# Side-chain swaps in a nanobody against KhpA

The starting design is a 121-residue nanobody that lies across several strands and adjoining loops of the bacterial RNA-binding protein KhpA.

Target sequence: MTEARNSDPASLVEYIARSLVRNPDDVQVLPVKSPASLILELRVNKDDIGMIIGKGGRIAKAVRVLLNAISVKKIILDDGREERYQKVLLEIVDEA

Starting nanobody: QVQLQESGGGLVQAGGSLRLSCAASRSLSSIKATNWYRQPPGMQRELVATIVRSGRTDYADSVKGRFTISRDRARNTVYLQMNSLKPEDTGVYYCNAQLYRYGSYEPDNYWGQGTQVTVSS

In silico complex, binder last:
């Protein structure tokens, strides 16, 4: 049994991103702990960045709204401990 | 593996400012996140500011609006500008670099030696 929970914010972003892109196997979500926030770095194939951002940035904005609204703002560490956060933030990492 | 060297600490009166520097031995683009921690006298270290690879920053509530983390990629250096300093900001300030670890949410952490900041009333 893996230690990761399926309902955590990183899994949510991964699911959404894989559903939007042409290259789902290139989707990677890397969480970063910060003082008040869990920052999710989303990496995708360079050809898929536009699909994640969307026209006028509206898809990225919608994902950020969802992350602000979710009730589960935590990650599960390798030793099974939970770390909880007041906010979950999305950073879409541009290639290079 | 990364080596970190802090500088810029010292003694300052309340209301004053200091700028801390953290020079990294490798490109900042290879570092997941760079952090400033502080350890007040007789207390545990606490995370006060973070800058991630993309440039996004975050702060502890106790320093928000007064401290600014920034970076100079050409010099592989991260800064902490500390304004409106208070006696409770006194402590040893540590630079911390988080490097990616494949297959894990847990990063590898590297620490500098720390720089003392003392804010007198």
């Amino acid at each position: 049994m893996t230690e990761a929970r399926n309902s955590d914010p990183a899994s949510l972003v991964e699911y959404i991103a894989r559903s939007l892109v042409r290259n789902p196997d290139d989707v990677q979500v890397l969480p970063v702990k910060s003082p008040a926030s869990l920052i999710l770095e989303l990496r995708v194939n360079k050809d898929d960045i536009g699909m994640i951002i969307g026209k006028g940035g509206r898809i990225a904005k919608a994902v950020r709204v969802l992350l602000n609204a979710i009730s589960v703002k935590k990650i599960i560490l390798d030793d099974g401990r939970e770390e909880r956060y007041q906010k979950v933030l999305l950073e879409i990492v541009d290639e290079a | 593996q990364v080596q970190l060297q802090e500088s810029g600490g010292g003694l300052v009166q309340a209301g004053g400012s200091l700028r801390l520097s953290c020079a990294a031995s490798r490109s900042l683009s290879s570092i997941k996140a760079t952090n400033w921690y502080r350890q007040p006298p007789g207390m545990q270290r606490e995370l006060v500011a973070t800058i991630v690879r993309s440039g996004r920053t975050d702060y502890a509530d106790s320093v928000k609006g007064r401290f600014t983390i920034s970076r100079d990629r050409a010099r592989n250096t991260v800064y902490l500008q500390m304004n409106s300093l208070k006696p409770e900001d006194t402590g040893v300030y540590y630079c911390n670099a988080q490097l990616y670890r494949y297959g894990s949410y847990e990063p590898d952490n590297y620490w500098g030696q720390g720089t003392q900041v003392t804010v007198s009333s």

Numbering is sequential along each chain, not by an antibody scheme. The binder's CDR2 covers the target's S34–A36 loop and strand residues I39, L89 and E91, with a salt bridge from binder R56 to E91. CDR1 meets target P31 and V32, while CDR3 reaches from target L30 across to L77 and D78. All structures and binding changes here reflect a computed assessment of each variant's interface, not a measurement. Each trial starts from the incumbent, the best design so far.

## Trial 1: E106K

Binder E106, in CDR3, rests against target L77 and D78. With E106K applied, predicted binding is reduced, and the starting design stays. The variant has no reliable pose, and the old contacts don't explain the loss, since a lysine near an aspartate would ordinarily look reasonable.

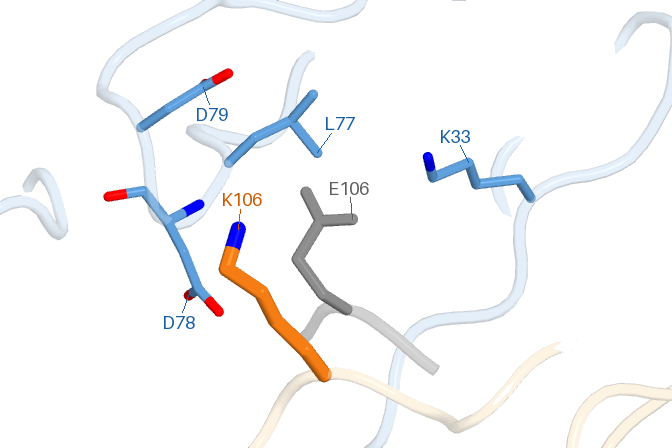
E106K laid onto the earlier pose near target K33, L77, D78 and D79, with the old side chain gray, the new one orange and target residues blue. Here and below, any dashes link polar atoms that lie close in one sampled model; the text goes by what most predictions agree on, which may be fewer bonds.

## Trial 2: T50Y and S104K

Binder T50 sits against target S34, and binder S104 hydrogen-bonds to target D78. Swapping in T50Y and S104K is predicted to leave a far weaker binder, so both are dropped. The variant cannot be placed with confidence. Tyrosine may crowd the target loop, but either swap could be responsible.

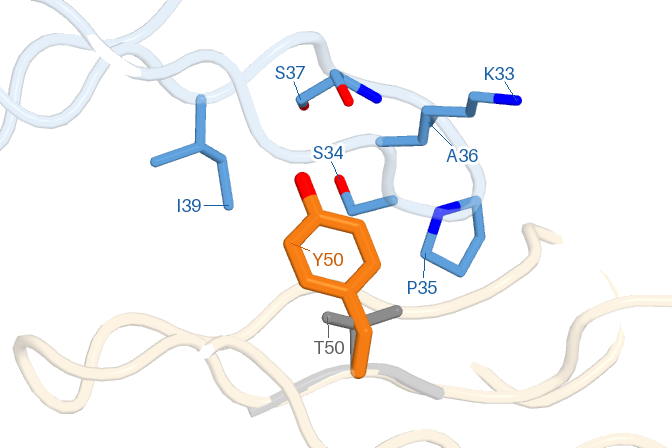
T50Y laid onto the earlier pose, beside target K33 through S37 and I39.

## Trial 3: D58S and Y105R

Binder D58 hydrogen-bonds to target S34 and the backbone of A36 and S37, while binder Y105 leans on target P31. In predicted binding, D58S with Y105R makes the design far inferior to the incumbent. No trustworthy pose emerges. Serine is probably too short to reproduce the aspartate's hydrogen bonds, though this trial cannot separate the swaps.

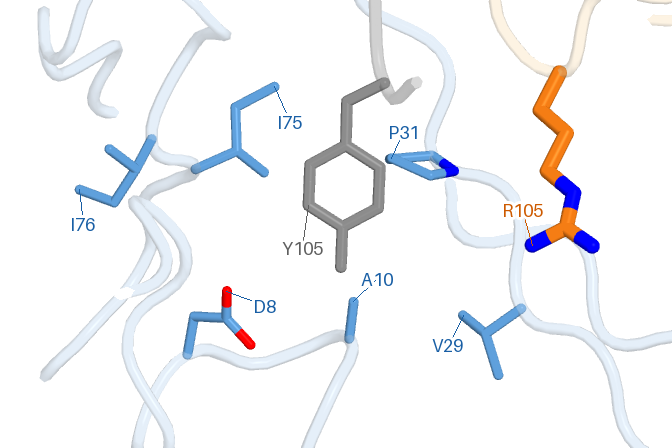
Y105R laid onto the earlier pose, near target D8, P31, I75 and I76.

## Trial 4: A33W and R53W

Binder A33 only grazes target V32, and binder R53 just reaches target E41 and V93. With A33W and R53W applied, modelled binding falls sharply, and neither is kept. The placement is uncertain, but two indole rings may need more room than these sites offer.

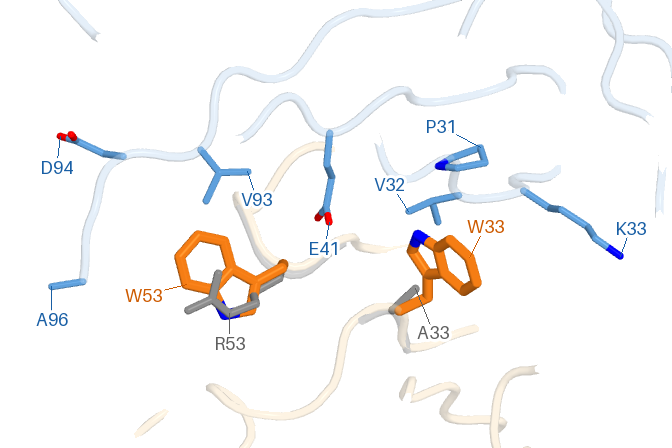
R53W and A33W laid onto the earlier pose, around target V32, E41 and V93.

## Trial 5: V52A and Y59E

Binder V52 nestles against target V32 and I39, and binder Y59 brushes target P35 and A36. Swapping in V52A and Y59E is expected to leave a much weaker binder, so the incumbent stands. There is no dependable pose to inspect. Alanine may leave the hydrophobic patch poorly covered, and the added charge could also contribute.

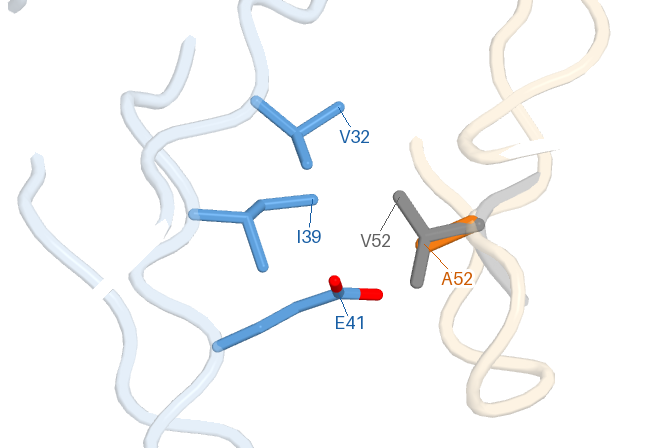
V52A laid onto the earlier pose, with target V32, I39 and E41.

## Trial 6: T50R and S104W

Binder T50 contacts target S34, and the hydroxyl of binder S104 bonds to target D78. For predicted binding, T50R with S104W is far inferior to the incumbent, and its pose is unresolved. Both pairs that put a large residue at position 50 fare badly, which suggests limited space there without proving it.

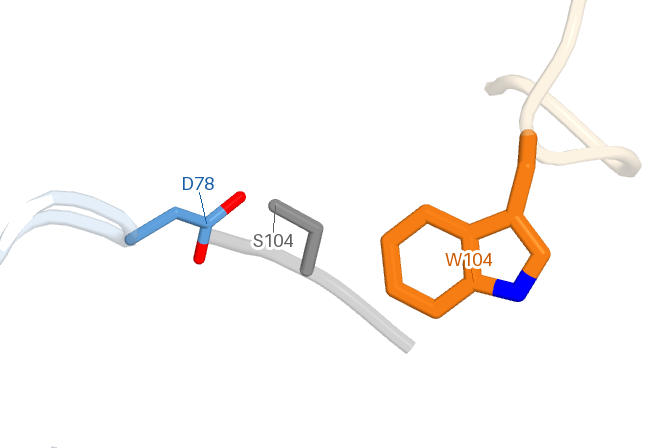
S104W laid onto the earlier pose, next to target D78.

## Trial 7: S104L

Here binder S104 changes alone, giving up its side-chain hydrogen bond to target D78. With S104L applied, predicted binding is enhanced, and the variant becomes the incumbent.

The leucine lies against D78, which now hydrogen-bonds to the binder's backbone at Y105 and E106. Binder Y105 also gains contact with target I75. Leucine is no natural partner for a carboxylate, so the benefit probably comes from how CDR3 settles, with its main chain taking over the polar work.

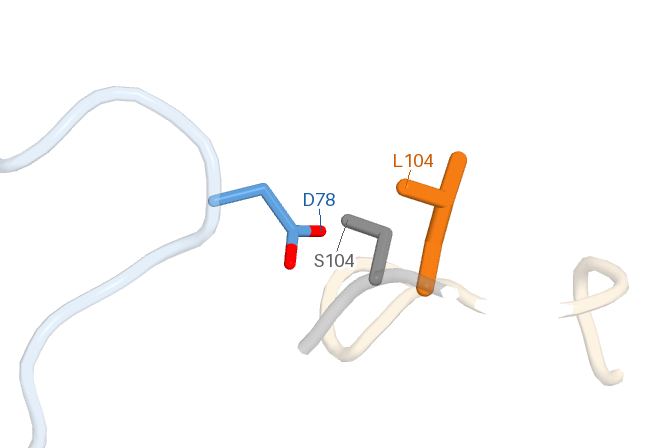
S104L beside target D78.

## Trial 8: K32P and Y105R

Binder K32 hydrogen-bonds to the backbone of target P31 and touches V32. Binder Y105 rests on target P31 and I75, with its backbone bonded to D78. Swapping in K32P and Y105R is predicted to leave a far stronger binder, and both are carried forward.

P32 sits on target L30. R105 keeps the tyrosine's contacts and adds a salt bridge to target D8, plus hydrogen bonds to S11 and the backbone of I76. Elsewhere, binder R53 moves its salt bridge from target E95 to E41, and binder Y100 shifts its hydrogen bond from E41 to the P31 backbone.

Arginine plausibly suits this site because its stem covers nonpolar surface while its tip reaches polar partners, although proline may share the credit. The same Y105R appears in trial 3, so the loss there likely reflects D58S or the absence of L104 and P32.

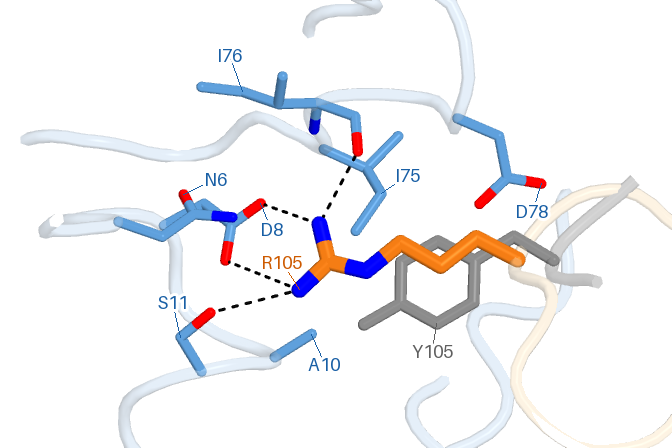
Y105R among target D8, S11, I75, I76 and D78.

## Trial 9: R105S

Binder R105 ties together target D8, S11, P31, I75, I76 and D78. In terms of computed binding, R105S makes the design far inferior to the incumbent, so arginine stays.

Serine manages only a hydrogen bond to D78. Binder L104 also loses its hold on D78, and binder V52 and S54 lose packing against target V32 and E91, respectively. This single swap is good evidence that the arginine matters, probably through both its reach and its charge.

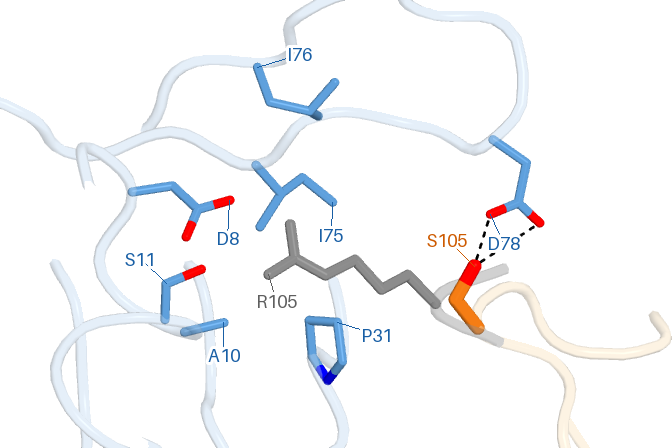
R105S with target D8, S11, P31, I75, I76 and D78.

## Trial 10: E106Q

Binder E106 now touches target L77, bonds through its backbone to D78, and forms a salt bridge with R81 while lying near the like-charged D79. With E106Q applied, predicted binding is roughly maintained, and the incumbent keeps its place.

Glutamine lies against L77 and D78, retains the backbone bond and adds a hydrogen bond to the D78 main chain. That bond and the relief of repulsion may offset the lost salt bridge. Negative charge thus looks dispensable here, while nearby R81 might account for the poor showing of lysine in trial 1.

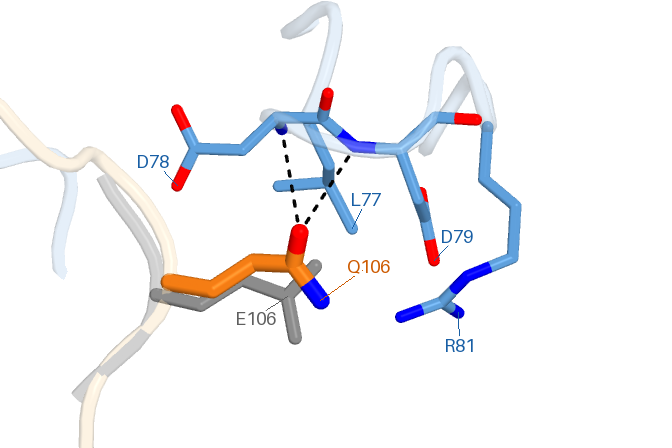
E106Q alongside target L77, D78, D79 and R81.

## Trial 11: S54A and Y100F

Binder S54 hydrogen-bonds to target E91. Binder Y100 lies along target L30, P31 and V32 and bonds to the P31 backbone. Swapping in S54A and Y100F is expected to leave a stronger binder, and this becomes the incumbent.

Both hydrogen bonds go, but A54 and F100 keep the packing. Binder A33 now presses on target V32, and binder Q98 bonds to the backbone of target K33. Perhaps the hydroxyls do not repay the cost of shedding water, or their removal allows a closer fit. Neither swap can be credited alone.

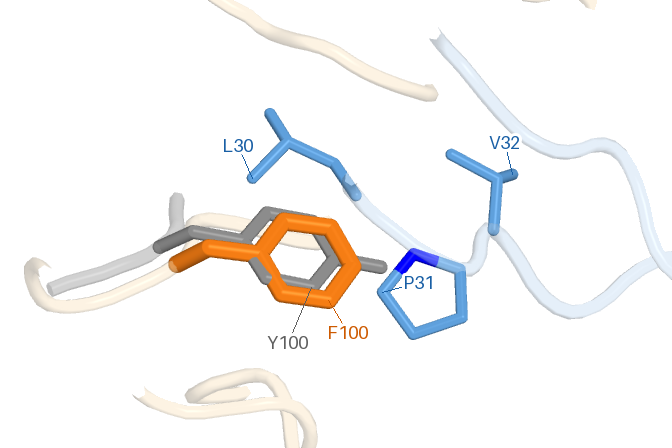
Y100F against target L30, P31 and V32.

## Trial 12: V52P and D58V

Binder V52 touches target I39, and binder D58 holds target S34, A36 and S37 through hydrogen bonds. With V52P and D58V applied, modelled binding is reduced, and the pair is dropped.

P52 still meets I39, and V58 rests on S34 and P35, but valine's side chain cannot hydrogen-bond. Binder R56 also slips off target I39 and L89, and binder A33 off V32. The lost polar grip is a likely cause, though proline may disturb CDR2 too.

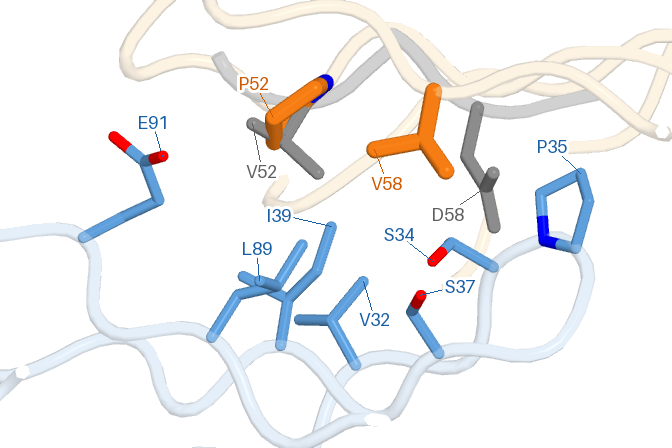
D58V and V52P near target S34, P35, S37 and I39.

## Trial 13: D58Y and F100W

Binder D58 bonds to the target's S34–S37 stretch, and binder F100 covers target L30, P31 and V32. In predicted binding, D58Y with F100W is inferior to the incumbent, which stays.

Tryptophan covers the same residues as phenylalanine. Y58 reaches target S34, I39 and L89 but makes none of the aspartate's hydrogen bonds, while binder V52 and R56 both lose I39. The tyrosine seems to displace its own neighbours, although a cost from tryptophan cannot be excluded.

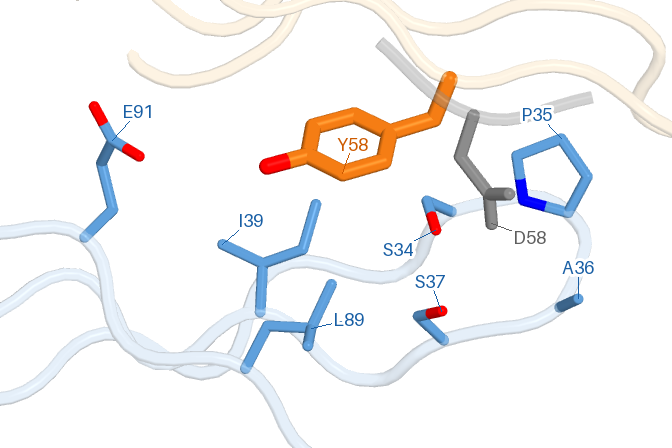
D58Y with target S34 through S37, I39 and L89.

## Trial 14: P32Y

Binder P32, in CDR1, sits against target L30. Swapping in P32Y is predicted to leave a weaker binder, so proline is retained.

Tyrosine touches both L30 and V32, but the surroundings shift. Binder R53 trades its salt bridge with target E41 for one with E95, now bonding to E41 through its backbone, and binder L47 loses target K33. The larger ring may gain local contact at the expense of the overall fit.

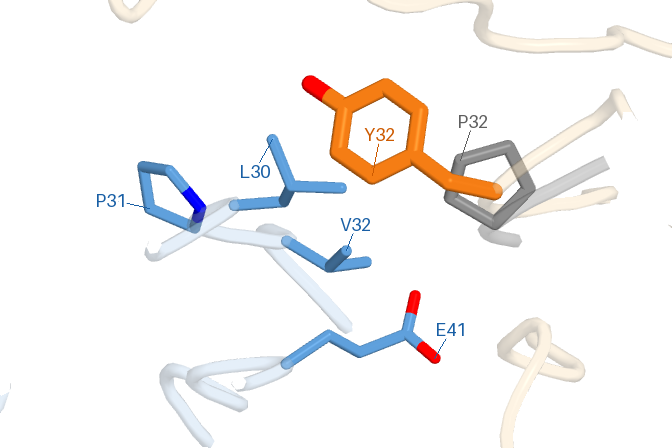
P32Y beside target L30, P31, V32 and E41.

## Trial 15: T50V and F100Y

Binder T50 abuts target S34, and binder F100 lies over target L30 through V32. With T50V and F100Y applied, computed binding is reduced, and neither is kept.

Both retain their packing, and Y100 regains its bond to the P31 backbone. However, binder Q98 and D58 lose their bonds to the backbone of target K33 and S37, respectively. The Q98 change reverses that of trial 11, hinting that the tyrosine hydroxyl favours a poorer seating, but T50V may contribute.

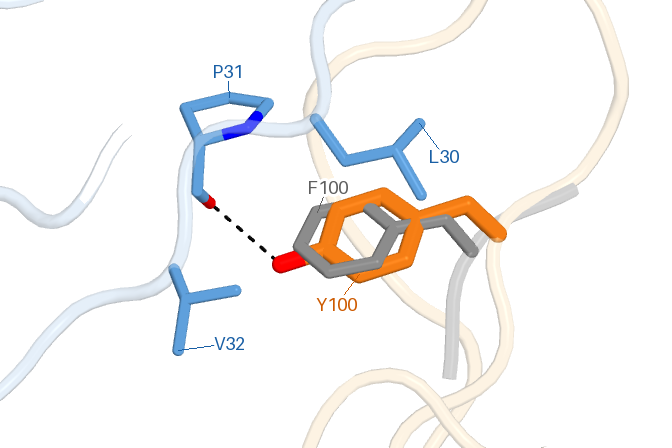
F100Y over target L30, P31 and V32.

## Trial 16: V52I and D58P

Binder V52 contacts target I39, while binder D58 bonds to target S34 and the backbone of A36 and S37. In terms of predicted binding, V52I with D58P makes the design inferior to the incumbent, and both are dropped.

Isoleucine keeps I39 and adds target E91. Proline touches S34 and P35 without the hydrogen bonds, and binder A33, L47 and R56 each lose some packing. Losing the aspartate is again the likeliest explanation, though it is never changed alone.

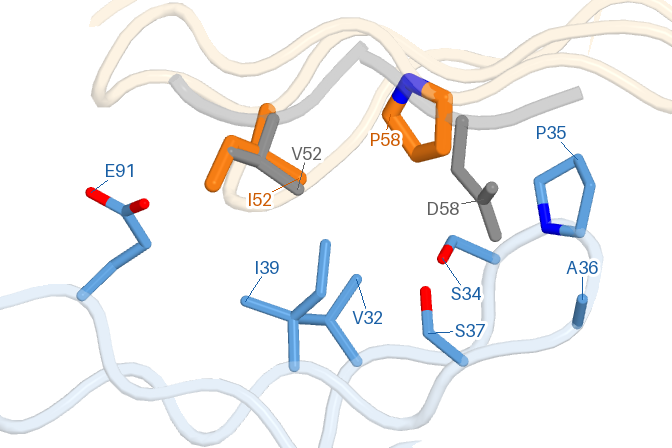
D58P and V52I among target S34 through S37, I39 and E91.

## The design with K32P, S54A, Y100F, S104L and Y105R

The best design overall is the one from trial 11. It has a confidently modelled interface and is predicted to bind far better than the start.

Final sequence: QVQLQESGGGLVQAGGSLRLSCAASRSLSSIPATNWYRQPPGMQRELVATIVRAGRTDYADSVKGRFTISRDRARNTVYLQMNSLKPEDTGVYYCNAQLFRYGLREPDNYWGQGTQVTVSS

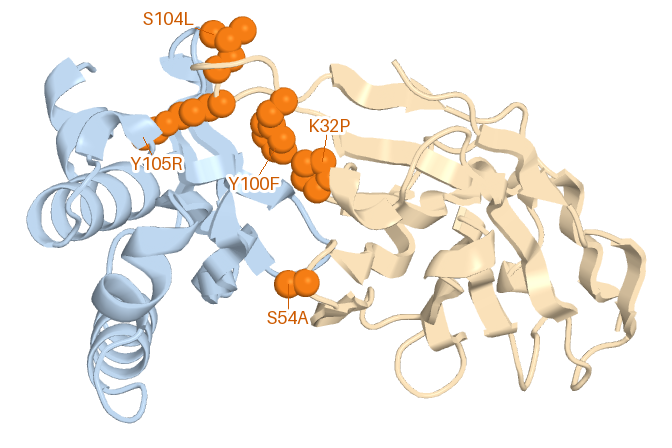
The whole final complex, with the target pale blue, the binder pale orange and side chains that differ from the start as orange spheres.

## What KhpA wants from a binder

In CDR3, the predictions favour arginine at binder position 105, spanning target P31 and I75 to reach D8 and S11. They favour leucine at 104, with the neighbouring backbone bonded to target D78. Position 106 accepts glutamate or glutamine.

Over target L30 through V32, the preference is for nonpolar side chains of moderate size, with proline at binder 32 and phenylalanine at 100. In CDR2, the favoured design keeps aspartate at 58 for the target's S34–S37 stretch, threonine at 50 against S34 and valine at 52 against I39. Binder R53 and R56 pair with target E41 and E91, and alanine suffices at 54.

The predictions argue against serine at 105, lysine at 106 and tyrosine at 32. Less directly, because the evidence comes from paired swaps, they discourage replacing binder D58 or V52 and adding bulk at 33, 50 or 53. An extra contact or hydrogen bond seems worth having only when the rest of the interface stays well seated.